# A nanobody interface with an SCP2 sterol-binding domain

The starting design was a 124-residue nanobody whose binding loops, the CDRs, lay across helices and adjoining loops of an SCP2 sterol-binding domain-containing protein from Actinomycetes.

Target sequence: MEALGRWGTPLLATGRGDDVFQPRWLTLALPALLRGATAEPPVELGIETDGLRMVLRIDEDGPHVFVRPDDQPETLLIAPPDVVVGFAAGTISPDQAATAGELRGDPDVLRAVFDITSRRHP

Starting design: QVQLVESGGGLVQAGGSLRLSCAASRRTDDLFYMAWFRQAPGKEREFVAKIFLLFNYTTYGDSVKGRFTISRDKGKNTVYLQMDSLKPEDTAVYYCAATSKFIVTDPAETFDYWGQGTQVTVSS

Structure prediction before any mutation:
Amino acid sequence: MEALGRWGTPLLATGRGDDVFQPRWLTLALPALLRGATAEPPVELGIETDGLRMVLRIDEDGPHVFVRPDDQPETLLIAPPDVVVGFAAGTISPDQAATAGELRGDPDVLRAVFDITSRRHP
Amino acid sequence: QVQLVESGGGLVQAGGSLRLSCAASRRTDDLFYMAWFRQAPGKEREFVAKIFLLFNYTTYGDSVKGRFTISRDKGKNTVYLQMDSLKPEDTAVYYCAATSKFIVTDPAETFDYWGQGTQVTVSS
């Protein structure tokens, strides 16, 4: 797993050296970390971090992360941003993510996302 | 195989401020966190603050929230601890630490690299 090569450059390269984290950056960082991941049927996971709720959707076209005001997924992971990134990178397990945060809904959804992430290849 | 060197400690009166620095001996691209811990004589080492280096997300121990700020300078491989509103209870040796592991908790045993420490003394 090549964590630096997959997820570092856009956030690190554009920083002003002392930029303060903004959770909306994860709408770009998470799809980059999940590049190559596909699912059929589609999988959706709600993610709430640092006060921002997002939807991660993986379908046959790949990963998508967006903010959606209505129609939230039933399964929601609430966790600190570094835990969310480690989970998406495949280095924090579903159980670790749920323990460090809170999981609402179906743990099989969280495991399905993790399994897709762990199996993806370029 | 990274060396961490703390500086900026000293004697300060209560209510005062200090800024600690931690310089890494090389680029920190392979590290996920840098952190500050402290240890007063006869007490266990206490978590103070950490920064997730990918996007500078910061976390603080309860005893220092609102008074201390961790930050970093990407170009200098350096992390800082700005300590404001200092209290005598903040008197301790402050240690810089780093790890290449993702962590879900912050106990000291999860950190791989440690500096030698810098003394901070807050007089009443």

All structures and binding outcomes described here were predicted computationally, not measured. Numbering is sequential along each chain and follows no antibody scheme.

In CDR1, Y33 hydrogen-bonded to target D82. In CDR2, F52 rested against target D82 and V85, L54 against target W7 and L12, and Y57 against target F21 and P81, while F55 lay among target L11, F21, W25, L26, P81 and V85. In CDR3, F102 covered target V85, G86, T91 and I92, and V104 met target I92, Q96 and A100.

Each trial made replacements in the best binder so far, called the reference, and was compared with it.

## The hydrophobic face of the three loops

In trial 1, variant D29I/F102H behaved as a severely compromised binder in the prediction. Binder D29 had made no stable contact, whereas F102 had covered the surface around target V85 and I92. The variant could not be placed reliably. A more polar ring may have suited that surface poorly, although D29I could also have contributed.

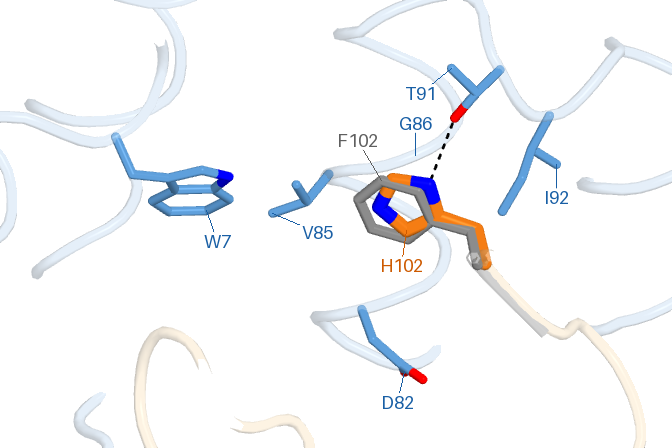
F102H near target V85, G86, T91 and I92, with the old side chain gray, the new one orange and target residues blue. The close-ups each come from a single predicted structure, whose polar contacts are dashed; the text goes by what most predictions agree on, which may be fewer bonds.

Once F32W and L54P were made in trial 2, the binder was predicted to grip the target more loosely than the reference did. W32 reached target W7, where F32 had lacked a partner, but P54 exchanged target W7 and L12 for L11. Proline restricts the backbone and may have cost more than tryptophan added.

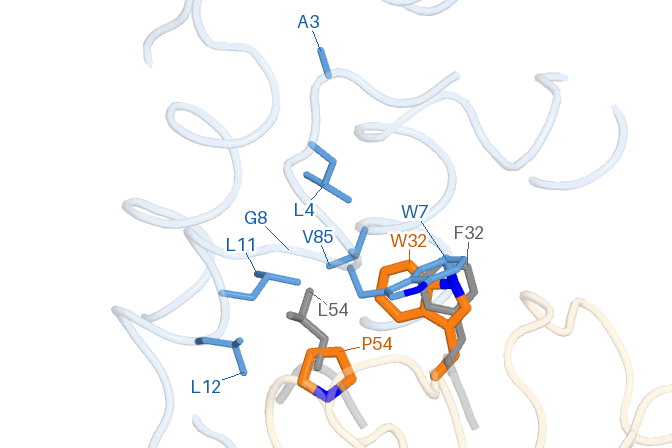
L54P and F32W beside target W7, L11 and L12.

Trial 3 set F52R/V104F against the reference, and the predicted advantage went to the reference by a wide margin. No dependable pose emerged. Arginine may have brought charge too near target V85, despite the acidic D82 alongside, or phenylalanine may have crowded the space valine had occupied by target I92 and A100.

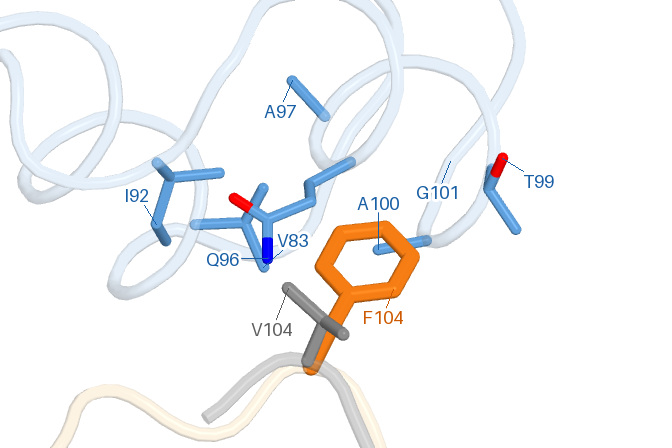
V104F overlaid on the reference pose, near target I92, Q96 and A100.

According to the prediction, the Y33Q/L53M variant of trial 4 bound far worse than the reference. Binder Y33 had both packed against target D82 and hydrogen-bonded to it, while L53 had only grazed target L12. The variant's position was uncertain, but loss of the tyrosine ring seemed the likelier cause.

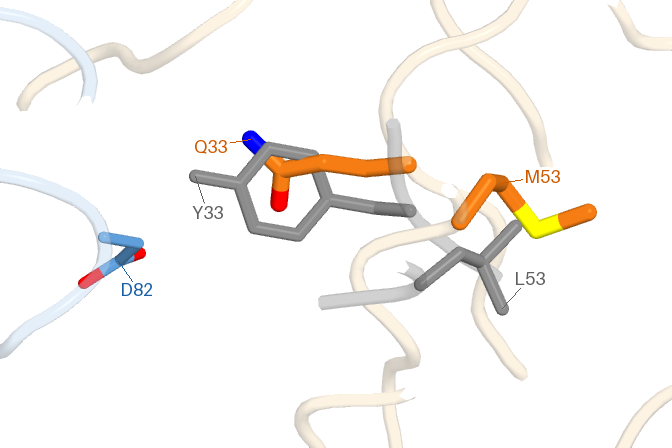
Y33Q and L53M, shown with target D82.

Variant L54P/Y57K, in trial 5, was modelled as a greatly weakened binder and had no reliable placement. Besides repeating the proline near target W7, it removed the ring lying on target F21 and P81, which a flexible, charged lysine would probably imitate poorly. The starting design remained the reference.

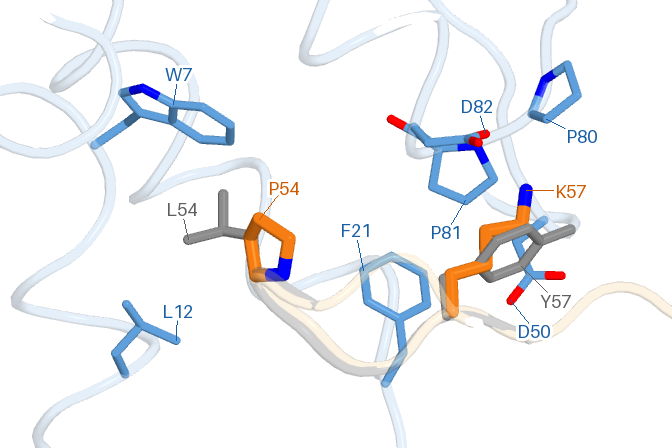
L54P and Y57K overlaid on the reference pose, near target W7, L12, F21 and P81.

With F55L and V104A made in trial 6, the binder was expected to hold the target more tightly than the reference did. Both side chains became smaller: L55 retained only target F21 and P81, and A104 only target I92. The reduced contacts did not explain the gain, though less bulk may have let the loops settle more comfortably. Both replacements were carried forward.

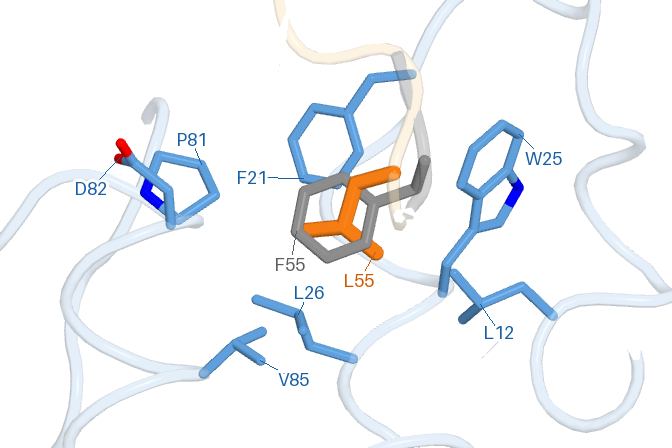
F55L among target F21, W25, L26, P81 and V85.

In trial 7, the computed comparison of L55F/F102L with the new reference strongly favored the reference. The restored F55 spread across target W7, L11, F21, L26 and V85, but L102 kept only target G86 and T91, losing V85 and I92. Elsewhere, binder F32 gained contact with target L4, and binder N56 lost a hydrogen bond to the backbone of target D19. Broader packing at position 55 apparently could not offset the losses, and may itself have been unfavorable.

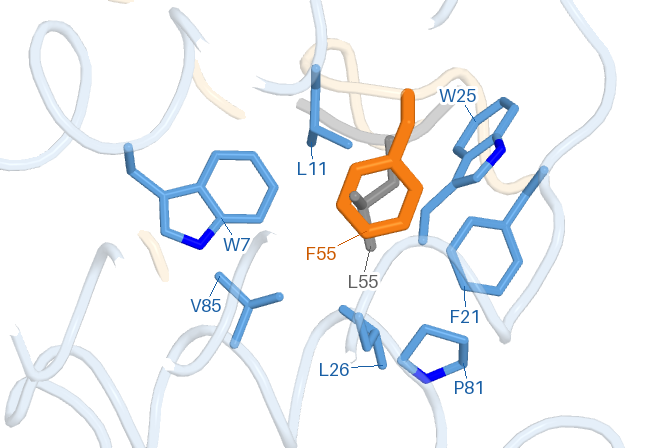
L55F among target W7, L11, F21, L26 and V85.

## The aromatic contacts around target D82 and V85

The prediction for trial 8 had Y57L/F102Y binding far worse than the reference. Binder Y57 had lain on target F21, P81 and D82, and F102 on the patch around target G86. With no trustworthy pose, removal of the first ring could not be separated from addition of a hydroxyl to the second.

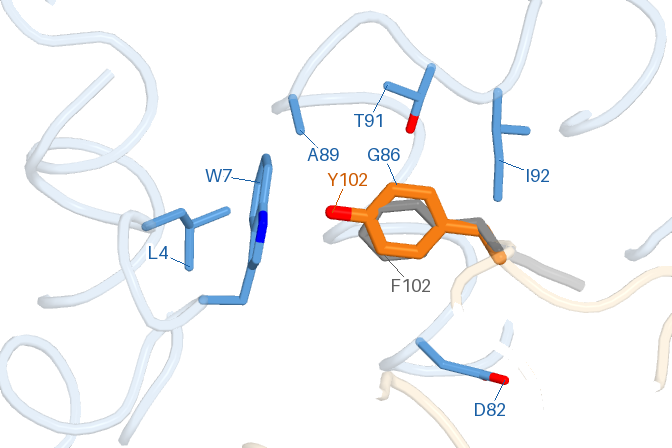
F102Y overlaid on the reference pose, near target G86, A89, T91 and I92.

Variant F52V/F102Q behaved as a much poorer binder when modelled in trial 9. It lacked both of the rings that had touched target V85 from these positions, and its placement was unresolved. Valine plausibly offered too little reach, and glutamine too little nonpolar surface.

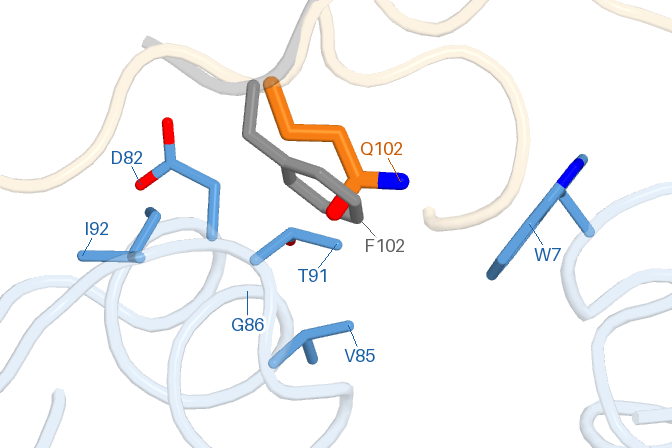
F102Q overlaid on the reference pose, near target V85, G86, T91 and I92.

After D29G, F52N and A104L were made in trial 10, the predicted grip was far looser than that of the reference. In the reference, D29 touched target R6, F52 target D82 and V85, and A104 target I92. The variant gave no convincing pose. A small polar residue in place of F52 was one possible cause, and renewed bulk at position 104 another.

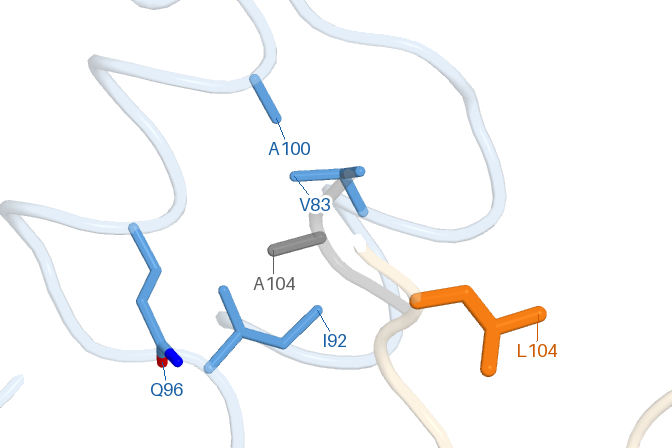
A104L overlaid on the reference pose, near target I92, Q96 and A100.

D29F/Y33Q versus the reference, in trial 11, gave the reference a large predicted advantage. The replacements removed an acid beside target R6 and the tyrosine bonded to target D82, and the complex could not be modelled with confidence. The recurrence of Y33Q pointed toward a need for tyrosine, although it was never tested alone.

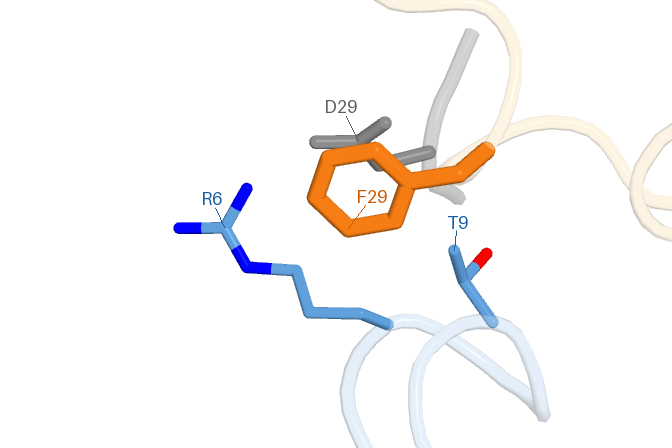
D29F overlaid on the reference pose, near target R6 and T9.

## The CDR2 and CDR3 flanks

According to the prediction, F32N/L54M bound better than the reference in trial 12. Binder position 32 made no stable contact before or after. M54 lay against target L11 and V85, whereas L54 had touched target W7, and the binder's framework residue K74 gained contact with target L12. Flexible methionine may have fitted this nonpolar surface better, but an indirect effect of N32 was also possible. Both replacements entered the reference.

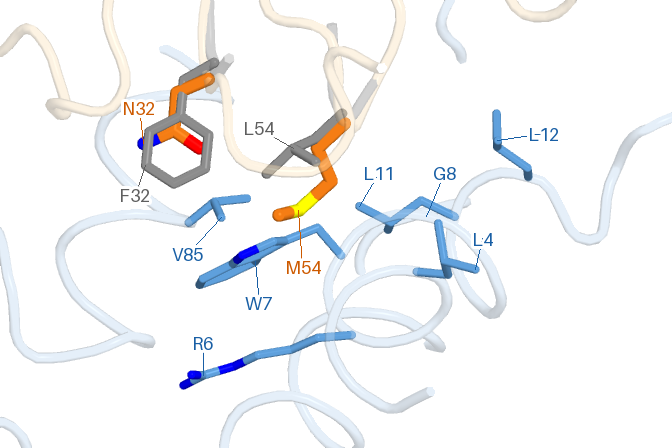
L54M and F32N near target W7, L11, L12 and V85.

In trial 13, variant F102Y/P107S/T110L behaved as an improved binder in the model. Y102 kept the contacts of phenylalanine and added target A89, while binder positions 107 and 110 still had no steady partner. The pose shifted, binder K50 formed a salt bridge with target D82, and K74 left target L12. All three replacements were retained, and none could be credited alone. The tolerance of Y102 here suggested that Y57L had been the greater liability in trial 8, albeit in a different background.

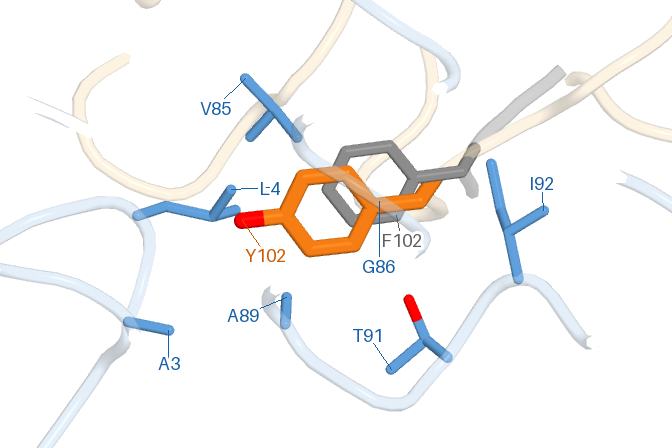
F102Y against target V85, G86, A89, T91 and I92.

Once D30S, L55I and A104V were made in trial 14, the binder was expected to grip more loosely than the reference. Binder position 30 stayed out of steady contact. I55 kept target F21 and P81 but lost L26, V104 added target A100, and Y102 lost target V85. Both isoleucine and valine branch close to the backbone and may have disturbed the seating of the loops.

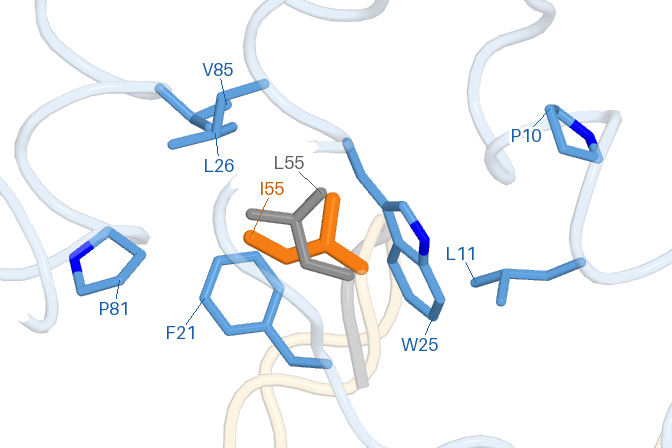
L55I near target F21, L26 and P81.

## The CDR2 edge at target F21 and P81

Trial 15 compared D29E/Y57R/S100T with the reference, and predicted binding heavily favored the reference. Of the replaced residues, only Y57 had steadily engaged the target, at F21, P81 and D82. No reliable pose was found, suggesting that a positive charge near target D82 was no substitute for the ring.

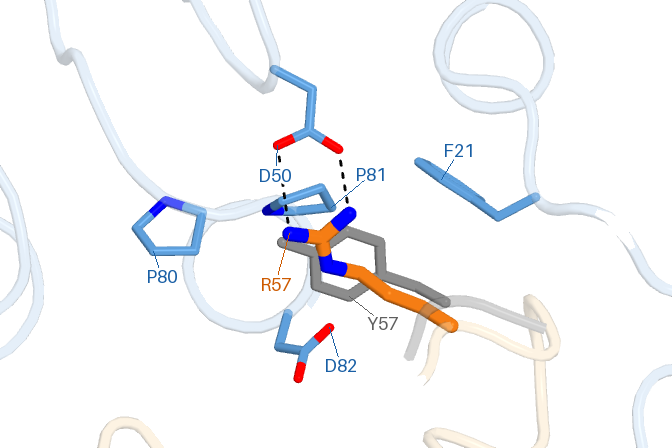
Y57R near target F21, D50, P81 and D82.

In trial 16, M54L/Y57E was predicted to bind far worse than the reference, and its position on the target was uncertain. Glutamate removed the aromatic packing and may have been repelled by target D50 and D82. Replacing M54, which had touched target V85, could have added to the cost.

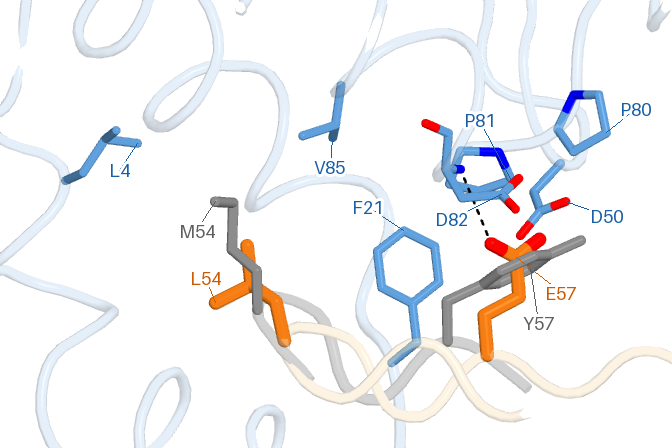
Y57E and M54L near target F21, D50, P81, D82 and V85.

Variant L53K/N56T/Y57H emerged from the trial 17 prediction as a badly compromised binder. Binder position 53 still had no stable contact, and T56 brushed target D19 and F21 as N56 had. H57 kept target P81 but lost F21 and D82, which suggested that a smaller ring could not span the site.

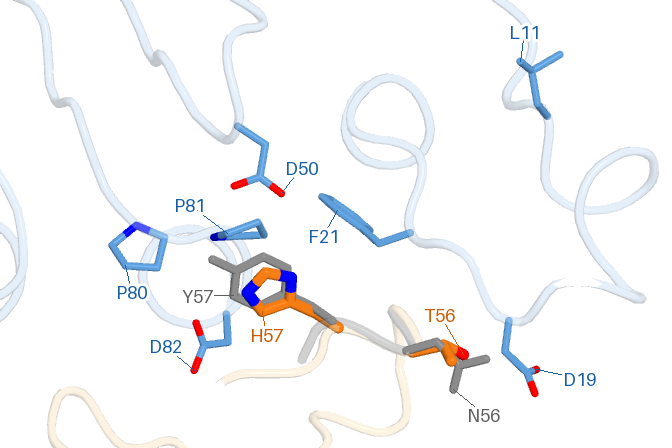
Y57H and N56T near target D19, F21, P81 and D82.

With N56G and Y57R made in trial 18, the computed grip was much looser than that of the reference, and no credible pose resulted. Arginine again displaced the tyrosine that had covered target F21 and P81, while glycine may have loosened the loop beside target D19. The reference was unchanged.

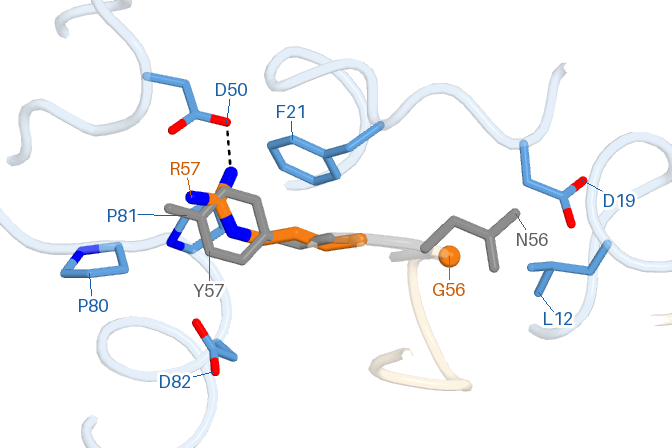
Y57R and N56G near target D19, F21, P81 and D82.

## The assembled interface

The best design came from trial 13 and carried F32N, L54M, F55L, F102Y, V104A, P107S and T110L. It was predicted to bind far better than the starting design, with a confidently modelled interface.

Final design: QVQLVESGGGLVQAGGSLRLSCAASRRTDDLNYMAWFRQAPGKEREFVAKIFLMLNYTTYGDSVKGRFTISRDKGKNTVYLQMDSLKPEDTAVYYCAATSKYIATDSAELFDYWGQGTQVTVSS

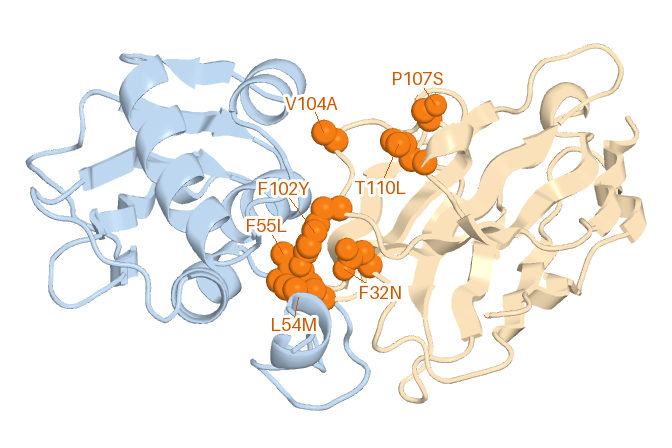
The whole final complex, with the target pale blue, the binder pale orange and side chains that differ from the start as orange spheres.

The predictions favored an aromatic core on the binder: Y33 hydrogen-bonded to target D82, F52 against target D82 and V85, and Y57 spanning target F21, P81 and D82. Position 102 suited phenylalanine or tyrosine over target V85, G86, T91 and I92, with tyrosine also reaching A89. Binder K50 complemented target D82, whereas binder K74 lay against the like-charged target R16, a possible liability that was not tested.

Around this core, the favored side chains were nonpolar and of modest size: methionine at 54 against target V85, leucine at 55 against target F21, L26 and P81, and alanine at 104 against target I92. Wider contact did not reliably improve predicted binding. The predictions disfavored variants that replaced Y33, F52 or Y57, lost the six-membered ring at 102, placed proline at 54 or enlarged position 104. Because replacements always came in combination, these preferences remained inferences from recurring patterns.